# Fitting a nanobody to a bacterial nucleotidyltransferase domain

How does a binder cover oily side chains while also satisfying the charges and backbone groups beside them? That is the problem posed by this site on a bacterial polymerase beta nucleotidyltransferase domain-containing protein, where helices, strands and loops bring the two kinds of chemistry together.

Target sequence: MTKKINFEKKTIKKICEENDIKYLGLFGSYARNEANQKSDVDLLVSFIKSKGFFELVQIENKFSKAFNVKVDLVTKNALNVYLKPYVNKDLKTLYNVNTR

Starting nanobody: QVQLVESGGGLVQPGGRLRLSCAASGFIFRLYDLQWYRQSPGTERELVAAIMASNGETDYGDSVKGRFTISRDNAKTTVYLEMNSLKPEDTATYYCSARHVGRTYWGRGTQVTVSS

A model of the two together, with the target as the first chain:
């Protein structure tokens, strides 16, 4: 049985604005509608200004709490050349600071 | 099979020092960011230190900056935590963790007790 999560736009916008997020995208099993009860939510993120590892963990925890599921927050520099095509193929935009 | 095995914990006096080791196997170690977490009874697990795979950059929690040093040895597939100037509030179970896109592994923990 696939698992679905409500990615409520108001909640996402609030977290993104509070944490200087430029872009947030969904990829992986939730983006493909293949998630099960064990699946983590995979989010690709970029920031207006750089974040340390501790800040990334705090932001990841905010999303995990908001969605009531474990979130793996991934920055662009954490992607290697082998993963980039697969991430980009699945990617669904959840937030972009430049979109009205 | 993935294993992370912490060692080097123990009982130490305030102001003392300890070196924790975490031996890793079952994954490509050099690709993983490595962290030390700690947890005291009745509290949430707290990130203590991290070291990045890509550039070796380190980061520390405010309460341990200047006292703790994380390091990694990719040839020995081991991550270390050097703990100096230990305080009673550093008493906790210390866990190593390894993280790479979509994967996080945890060790079983090693106890550090700082008491006079």
């Amino acid at each position: 049985m696939t698992k679905k999560i409500n990615f409520e736009k108001k909640t996402i916008k609030k977290i993104c604005e509070e944490n200087d997020i430029k872009y947030l995208g969904l990829f992986g099993s939730y983006a493909r509608n293949e998630a099960n009860q064990k699946s983590d939510v995979d989010l690709l993120v970029s920031f207006i200004k750089s974040k340390g590892f501790f800040e990334l963990v705090q932001i990841e925890n905010k999303f995990s709490k908001a969605f009531n599921v474990k979130v793996d927050l991934v920055t662009k520099n954490a992607l290697n050349v082998y993963l980039k095509p697969y991430v980009n193929k699945d990617l669904k935009t959840l937030y972009n600071v430049n979109t009205r | 099979q993935v294993q992370l095995v912490e060692s080097g914990g123990g009982l130490v006096q305030p102001g003392g020092r300890l070196r924790l080791s975490c031996a890793a196997s079952g994954f490509i170690f050099r690709l993983y960011d490595l962290q030390w977490y700690r947890q005291s009874p009745g509290t949430e697990r707290e990130l203590v230190a991290a070291i990045m795979a890509s550039n070796g950059e380190t980061d520390y929690g405010d309460s341990v900056k200047g006292r703790f040093t994380i390091s990694r040895d990719n040839a020995k597939t081991t991550v270390y935590l050097e703990m100096n100037s230990l305080k009673p509030e550093d008493t906790a179970t210390y866990y190593c963790s390894a993280r790479h896109v979509g994967r996080t592994y945890w060790g079983r923990g090693t106890q550090v007790t700082v008491s006079s």

Numbering runs sequentially along each chain, not by an antibody scheme. All structures and effects on binding are computed, not measured. Each mutant carries one edit to the nanobody and is compared with the running best, initially the starting design.

## Around the target's Phe53

Q: Mutant 1 makes Q35T in CDR1. What does the shorter polar side chain do?

A: Predicted binding is about the same, so Gln35 stays. Both glutamine and threonine rest against the target's Phe53. Binder Asp59 gains a hydrogen bond to the backbone of target Phe54, without a clear benefit.

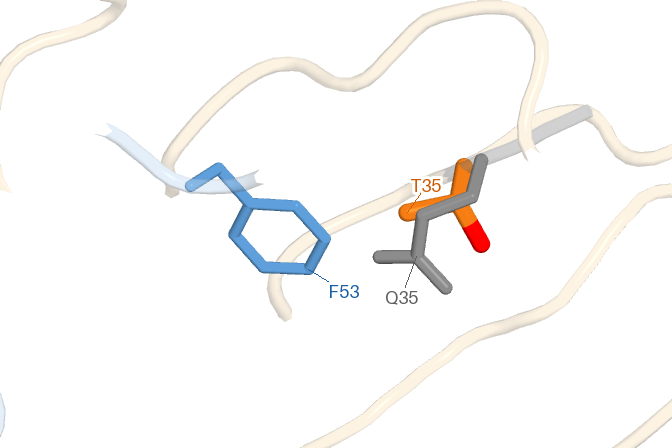
Q35T beside target Phe53, with the old side chain in gray, the new one in orange and target residues in blue. Only one of the repeated predictions is pictured each time, with dashes for its possible hydrogen bonds; the text counts only contacts that most of the models share.

Q: How does mutant 2, with A50L in CDR2, compare?

A: It is a poorer predicted binder. The binder's Ala50 sits against target Phe53, and with leucine there the complex cannot be placed reliably. The space probably suits a methyl group but not a much larger side chain.

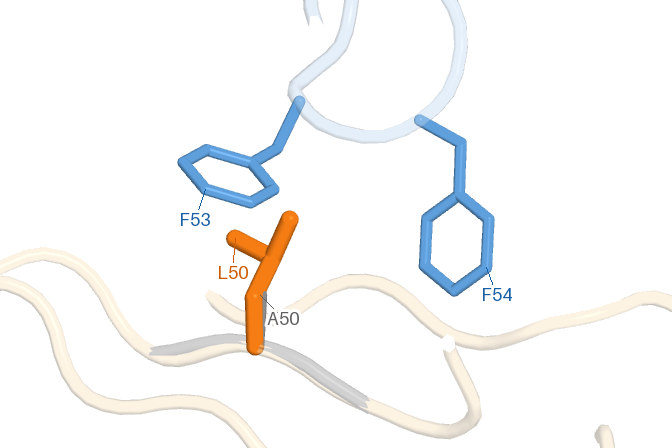
A50L laid onto the earlier design's pose, with target Phe53 and Phe54.

Q: Mutant 3 removes a charge from CDR1 with D33N. Does it matter?

A: The mutant is an equally good predicted binder, and Asp33 is retained. Either side chain only grazes target Phe53, so the charge seems to count for little.

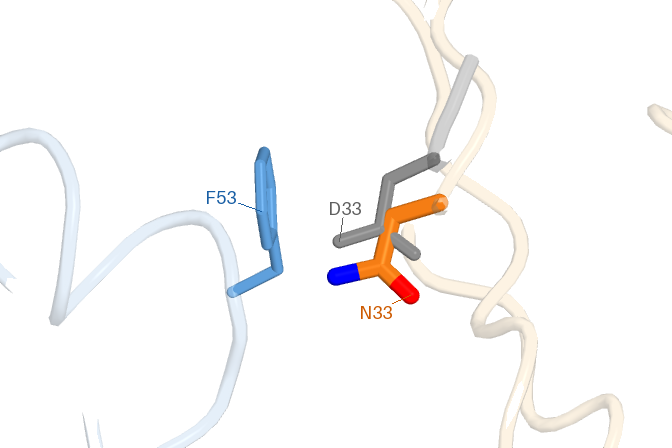
D33N near target Phe53.

Q: What follows from M52F, the CDR2 edit in mutant 4?

A: This is a better predicted binder and becomes the running best. Methionine touched only target Phe53, whereas phenylalanine also reaches target Gly52 and Leu56. A flat, rigid ring plausibly covers this nonpolar patch more fully. Binder Asp59 also gains the backbone hydrogen bond seen in mutant 1.

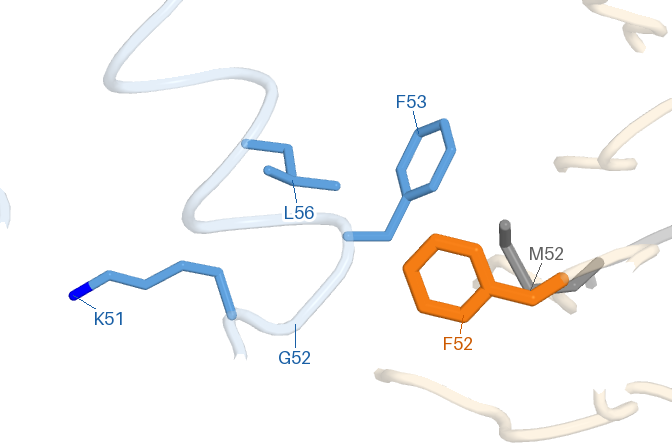
M52F with target Lys51, Gly52, Phe53 and Leu56.

## Along CDR2 and CDR3

Q: Mutant 5 introduces S54Y in CDR2. What is the effect?

A: A better predicted binder results, and Tyr54 joins Phe52 in the running best. Serine scarcely reached the target's Asn77, while tyrosine lies against it, probably supplying surface that serine lacks. Binder Val101 also picks up a contact with target Phe27.

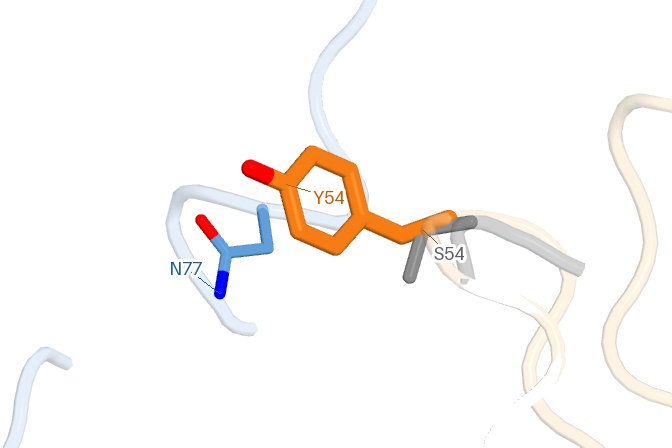
S54Y beside target Asn77.

Q: What happens when mutant 6 puts a long, charged side chain there, with Y54R?

A: Y54R makes a poorer predicted binder. Arginine only brushes target Asn77, which suggests that length alone cannot replace the ring.

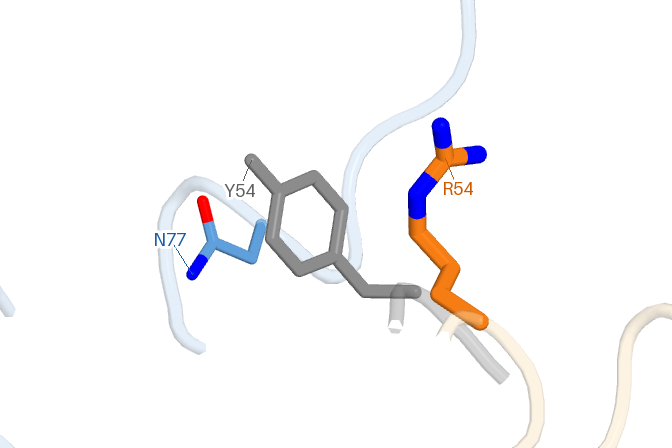
Y54R beside target Asn77.

Q: Mutant 7 turns to CDR3 with R99H. How does it fare?

A: It comes out a poorer predicted binder. The binder's Arg99 forms salt bridges with target Glu60 and Asp72 and a hydrogen bond to the backbone of target Leu73. Histidine, shorter and mostly neutral, manages only a hydrogen bond to Asp72, so this acidic patch appears to need both reach and charge. Binder Phe52 also loses target Gly52.

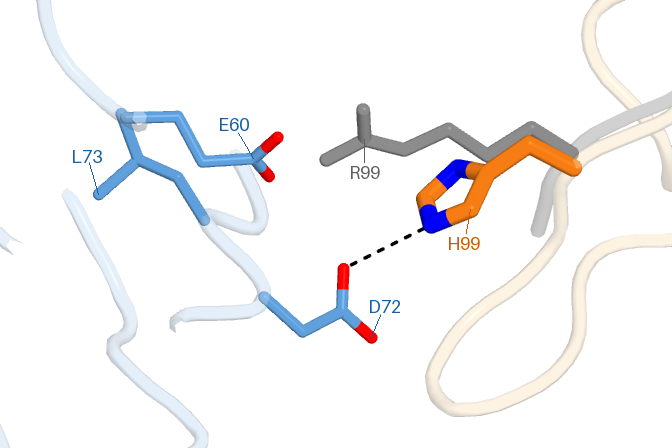
R99H with target Glu60, Asp72 and Leu73.

Q: What does D59Y in CDR2 do for mutant 8?

A: The mutant is a far poorer predicted binder. The binder's Asp59 touches target Gly52 and Phe54 and hydrogen-bonds to the backbone of target Phe53 and Phe54, at the start of a helix. A carboxylate suits the free NH groups typical of such a spot. Tyrosine probably cannot take over that role, and no dependable binding mode emerges.

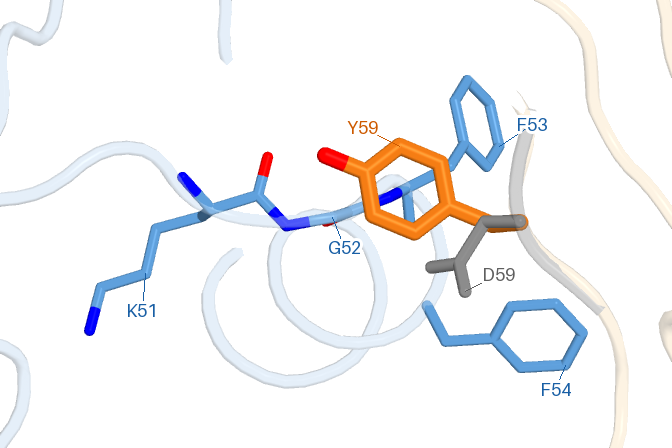
D59Y laid onto the earlier design's pose, with target Lys51, Gly52, Phe53 and Phe54.

Q: Mutant 9 tries an amide in CDR2, with Y54N. How does it compare?

A: This one is a poorer predicted binder. Asparagine still contacts target Asn77 and even adds a hydrogen bond to its backbone. That bond apparently does not repay the loss of the broad ring.

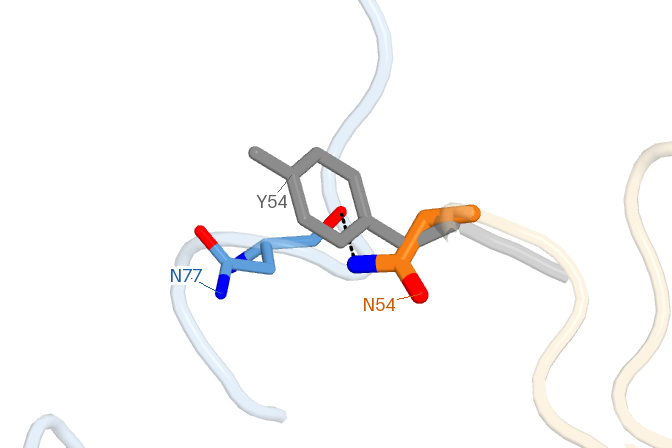
Y54N beside target Asn77.

Q: What comes of adding a side chain to CDR3 in mutant 10, G102S?

A: It is neither a better nor a poorer predicted binder, so Gly102 stays. Glycine's backbone hydrogen bond to target Asp72 gives way to glancing contacts with target Asp42 and Asp72, and binder Val101 loses target Phe27. Neither lost contact seems essential.

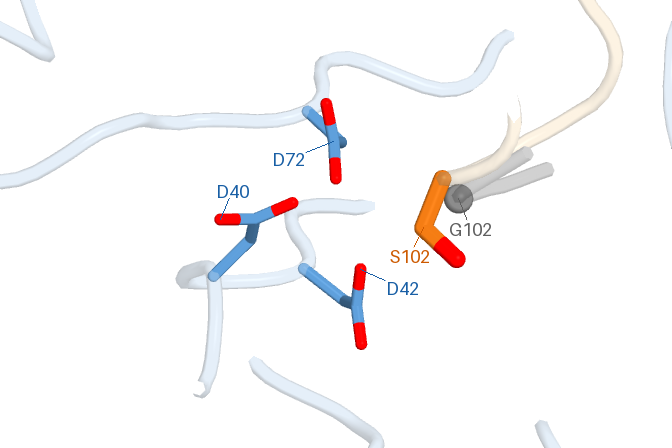
G102S with target Asp40, Asp42 and Asp72.

Q: Mutant 11 places valine in CDR2, with A50V. What is the outcome?

A: Valine gives a far poorer predicted binder. It still meets target Phe53, but binder Asp33 loses that residue and binder Phe52 loses target Gly52 and Leu56. New contacts do not compensate: binder Glu44 forms a salt bridge with target Lys65, binder Leu47 meets target Val57, and binder Thr104 hydrogen-bonds to target Asp72. As with leucine, extra bulk likely disturbs the fit around Phe53.

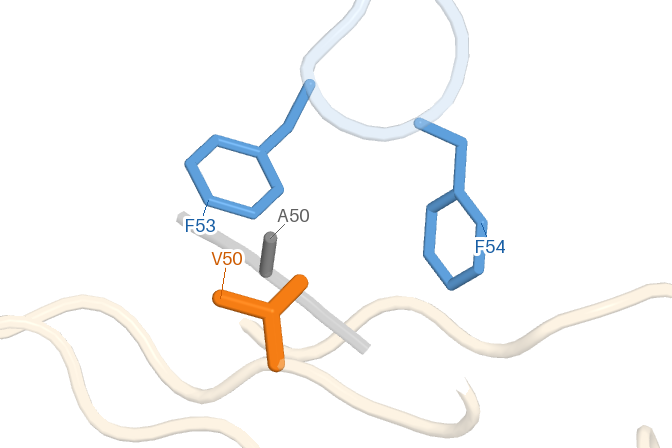
A50V with target Phe53 and Phe54.

Q: Mutant 12 trims a CDR2 side chain to a methyl group with Y54A. What changes?

A: The result is a poorer predicted binder. Alanine keeps no lasting contact with the target, and binder Val101 loses target Phe27. Leaving target Asn77 uncovered is the likely cost.

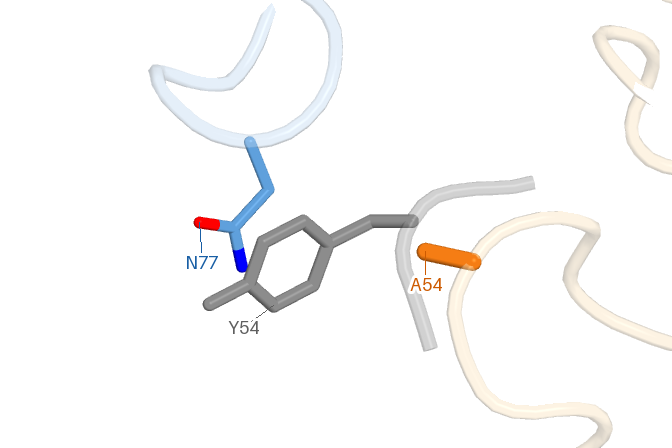
Y54A near target Asn77.

Q: How does mutant 13 do with H100R in CDR3?

A: It is a poorer predicted binder. Histidine and arginine both lean on target Leu83, although binder Phe52 loses target Gly52 in the mutant. A full charge may be unwelcome beside leucine, but the contacts give no clear explanation.

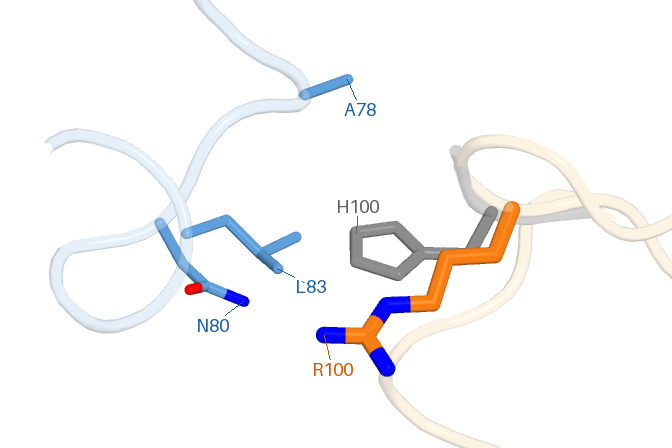
H100R with target Ala78, Asn80 and Leu83.

Q: Mutant 14 adds a hydroxyl to CDR2 through F52Y. What does that do?

A: The edit yields a far poorer predicted binder. The binder's Phe52 fits against target Gly52, Phe53 and Leu56, while the tyrosine version finds no trustworthy placement. The hydroxyl may clash, or be buried without a hydrogen-bonding partner.

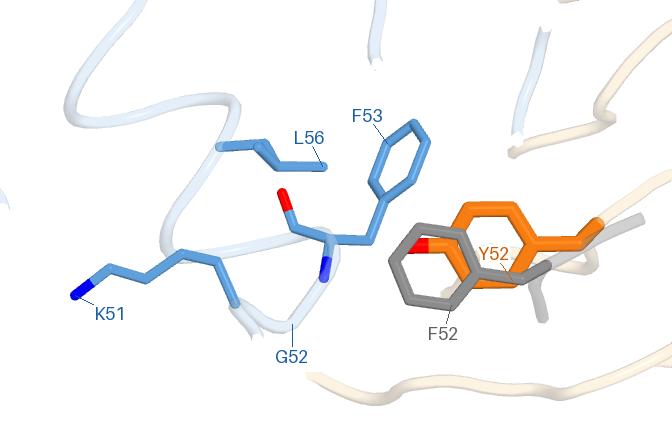
F52Y with target Lys51, Gly52, Phe53 and Leu56.

## Where CDR1 and CDR2 meet the target's loops

Q: What is the effect of L31F in CDR1, the edit in mutant 15?

A: It produces a better predicted binder, and Phe31 joins Phe52 and Tyr54 in the running best. Leucine contacted only target Asn80, while phenylalanine extends to target Tyr82 as well. Contact between the aromatic rings is a plausible source of the gain.

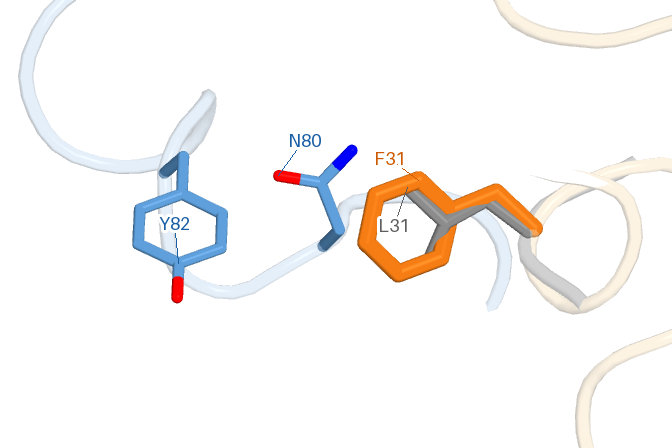
L31F with target Asn80 and Tyr82.

Q: Mutant 16 puts a positive charge at that position with F31R. How does it fare?

A: Arginine makes it a poorer predicted binder. The new side chain keeps target Tyr82 but gives up target Asn80, and a hydrogen bond gained between binder Arg99 and the backbone of target Leu73 does not make up the difference. This loop seems to favor a ring spanning both residues.

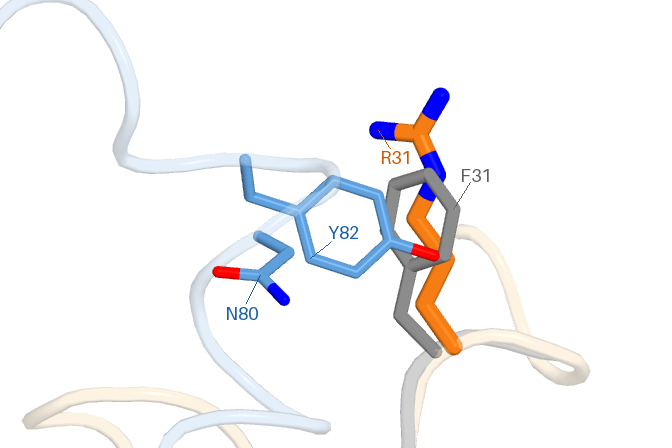
F31R with target Asn80 and Tyr82.

Q: Mutant 17 removes a hydroxyl from CDR2 with Y54F. Does it matter?

A: The two are comparable predicted binders, and Tyr54 is kept. Phenylalanine lies against target Asn77 as tyrosine does. Together with the serine, arginine, asparagine and alanine results, this points to the ring as the useful feature.

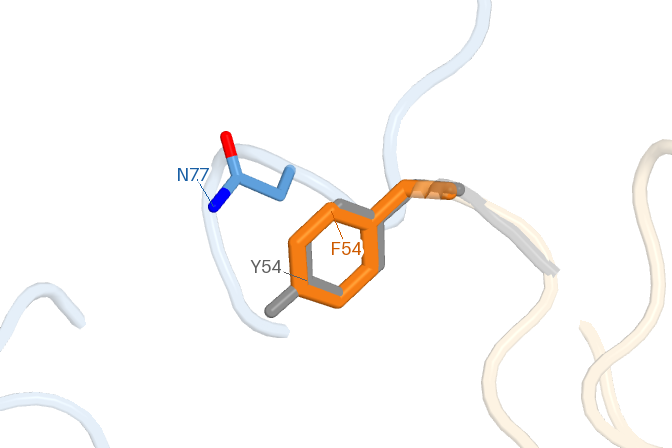
Y54F beside target Asn77.

Q: Mutant 18 repeats D59Y, now with Phe31 present. What happens in this background?

A: Again it is a far poorer predicted binder, with no reliable arrangement of the complex. Phe31 apparently cannot offset the loss of binder Asp59, which touches target Gly52 and Phe54 and hydrogen-bonds to the backbone of target Phe53 and Phe54.

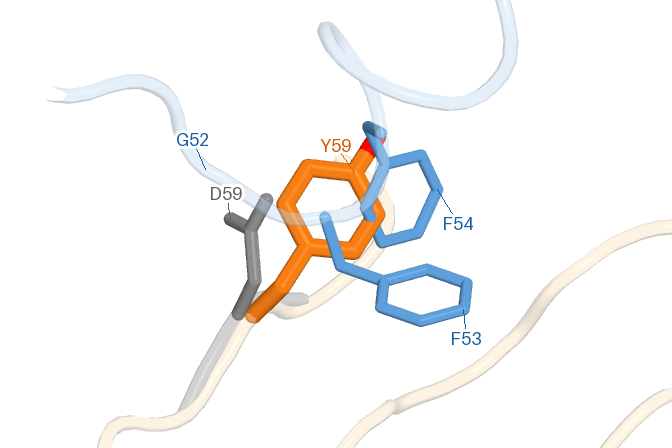
D59Y laid onto the earlier design's pose, with target Gly52, Phe53 and Phe54.

## What this target wants

The best design overall is mutant 15, which carries M52F, S54Y and L31F. It is a far better predicted binder than the start, although its modelled interface is only moderately certain.

Final nanobody: QVQLVESGGGLVQPGGRLRLSCAASGFIFRFYDLQWYRQSPGTERELVAAIFAYNGETDYGDSVKGRFTISRDNAKTTVYLEMNSLKPEDTATYYCSARHVGRTYWGRGTQVTVSS

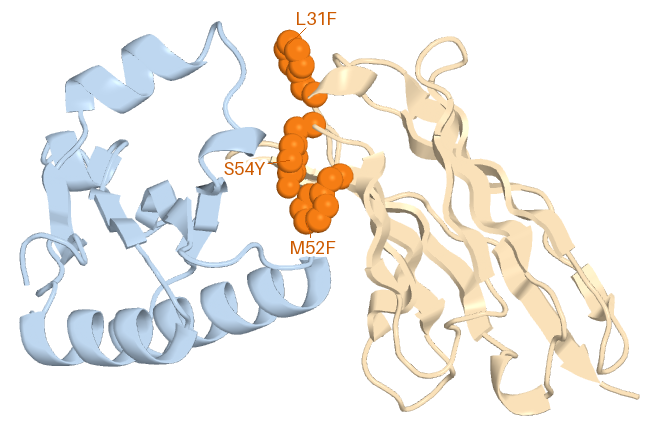
The whole final complex, with the target in pale blue, the binder in pale orange and side chains that differ from the start as orange spheres.

The predictions favor a close fit around target Phe53, which is surrounded by the binder's Asp33, Gln35, Leu47, Ala50 and Phe52. Binder position 50 does best as a small alanine and 52 as phenylalanine, while 33 and 35 tolerate the polar swaps tried. Across the site, aromatic rings are favored at binder position 31, against target Asn80 and Tyr82, and at 54, against target Asn77, where phenylalanine serves as well as tyrosine.

The polar anchors are binder Asp59, at the backbone of target Phe53 and Phe54, and binder Arg99, paired with target Glu60 and Asp72. Beside Arg99, binder His100 hydrogen-bonds to target Asn80 in the final model, and binder Val101, never varied, covers target Val74 and Leu83.

On the binder, the predictions argue against added bulk at 50, a hydroxyl on the ring at 52, small side chains at 54, tyrosine at 59, histidine at 99, and arginine at 31, 54 or 100.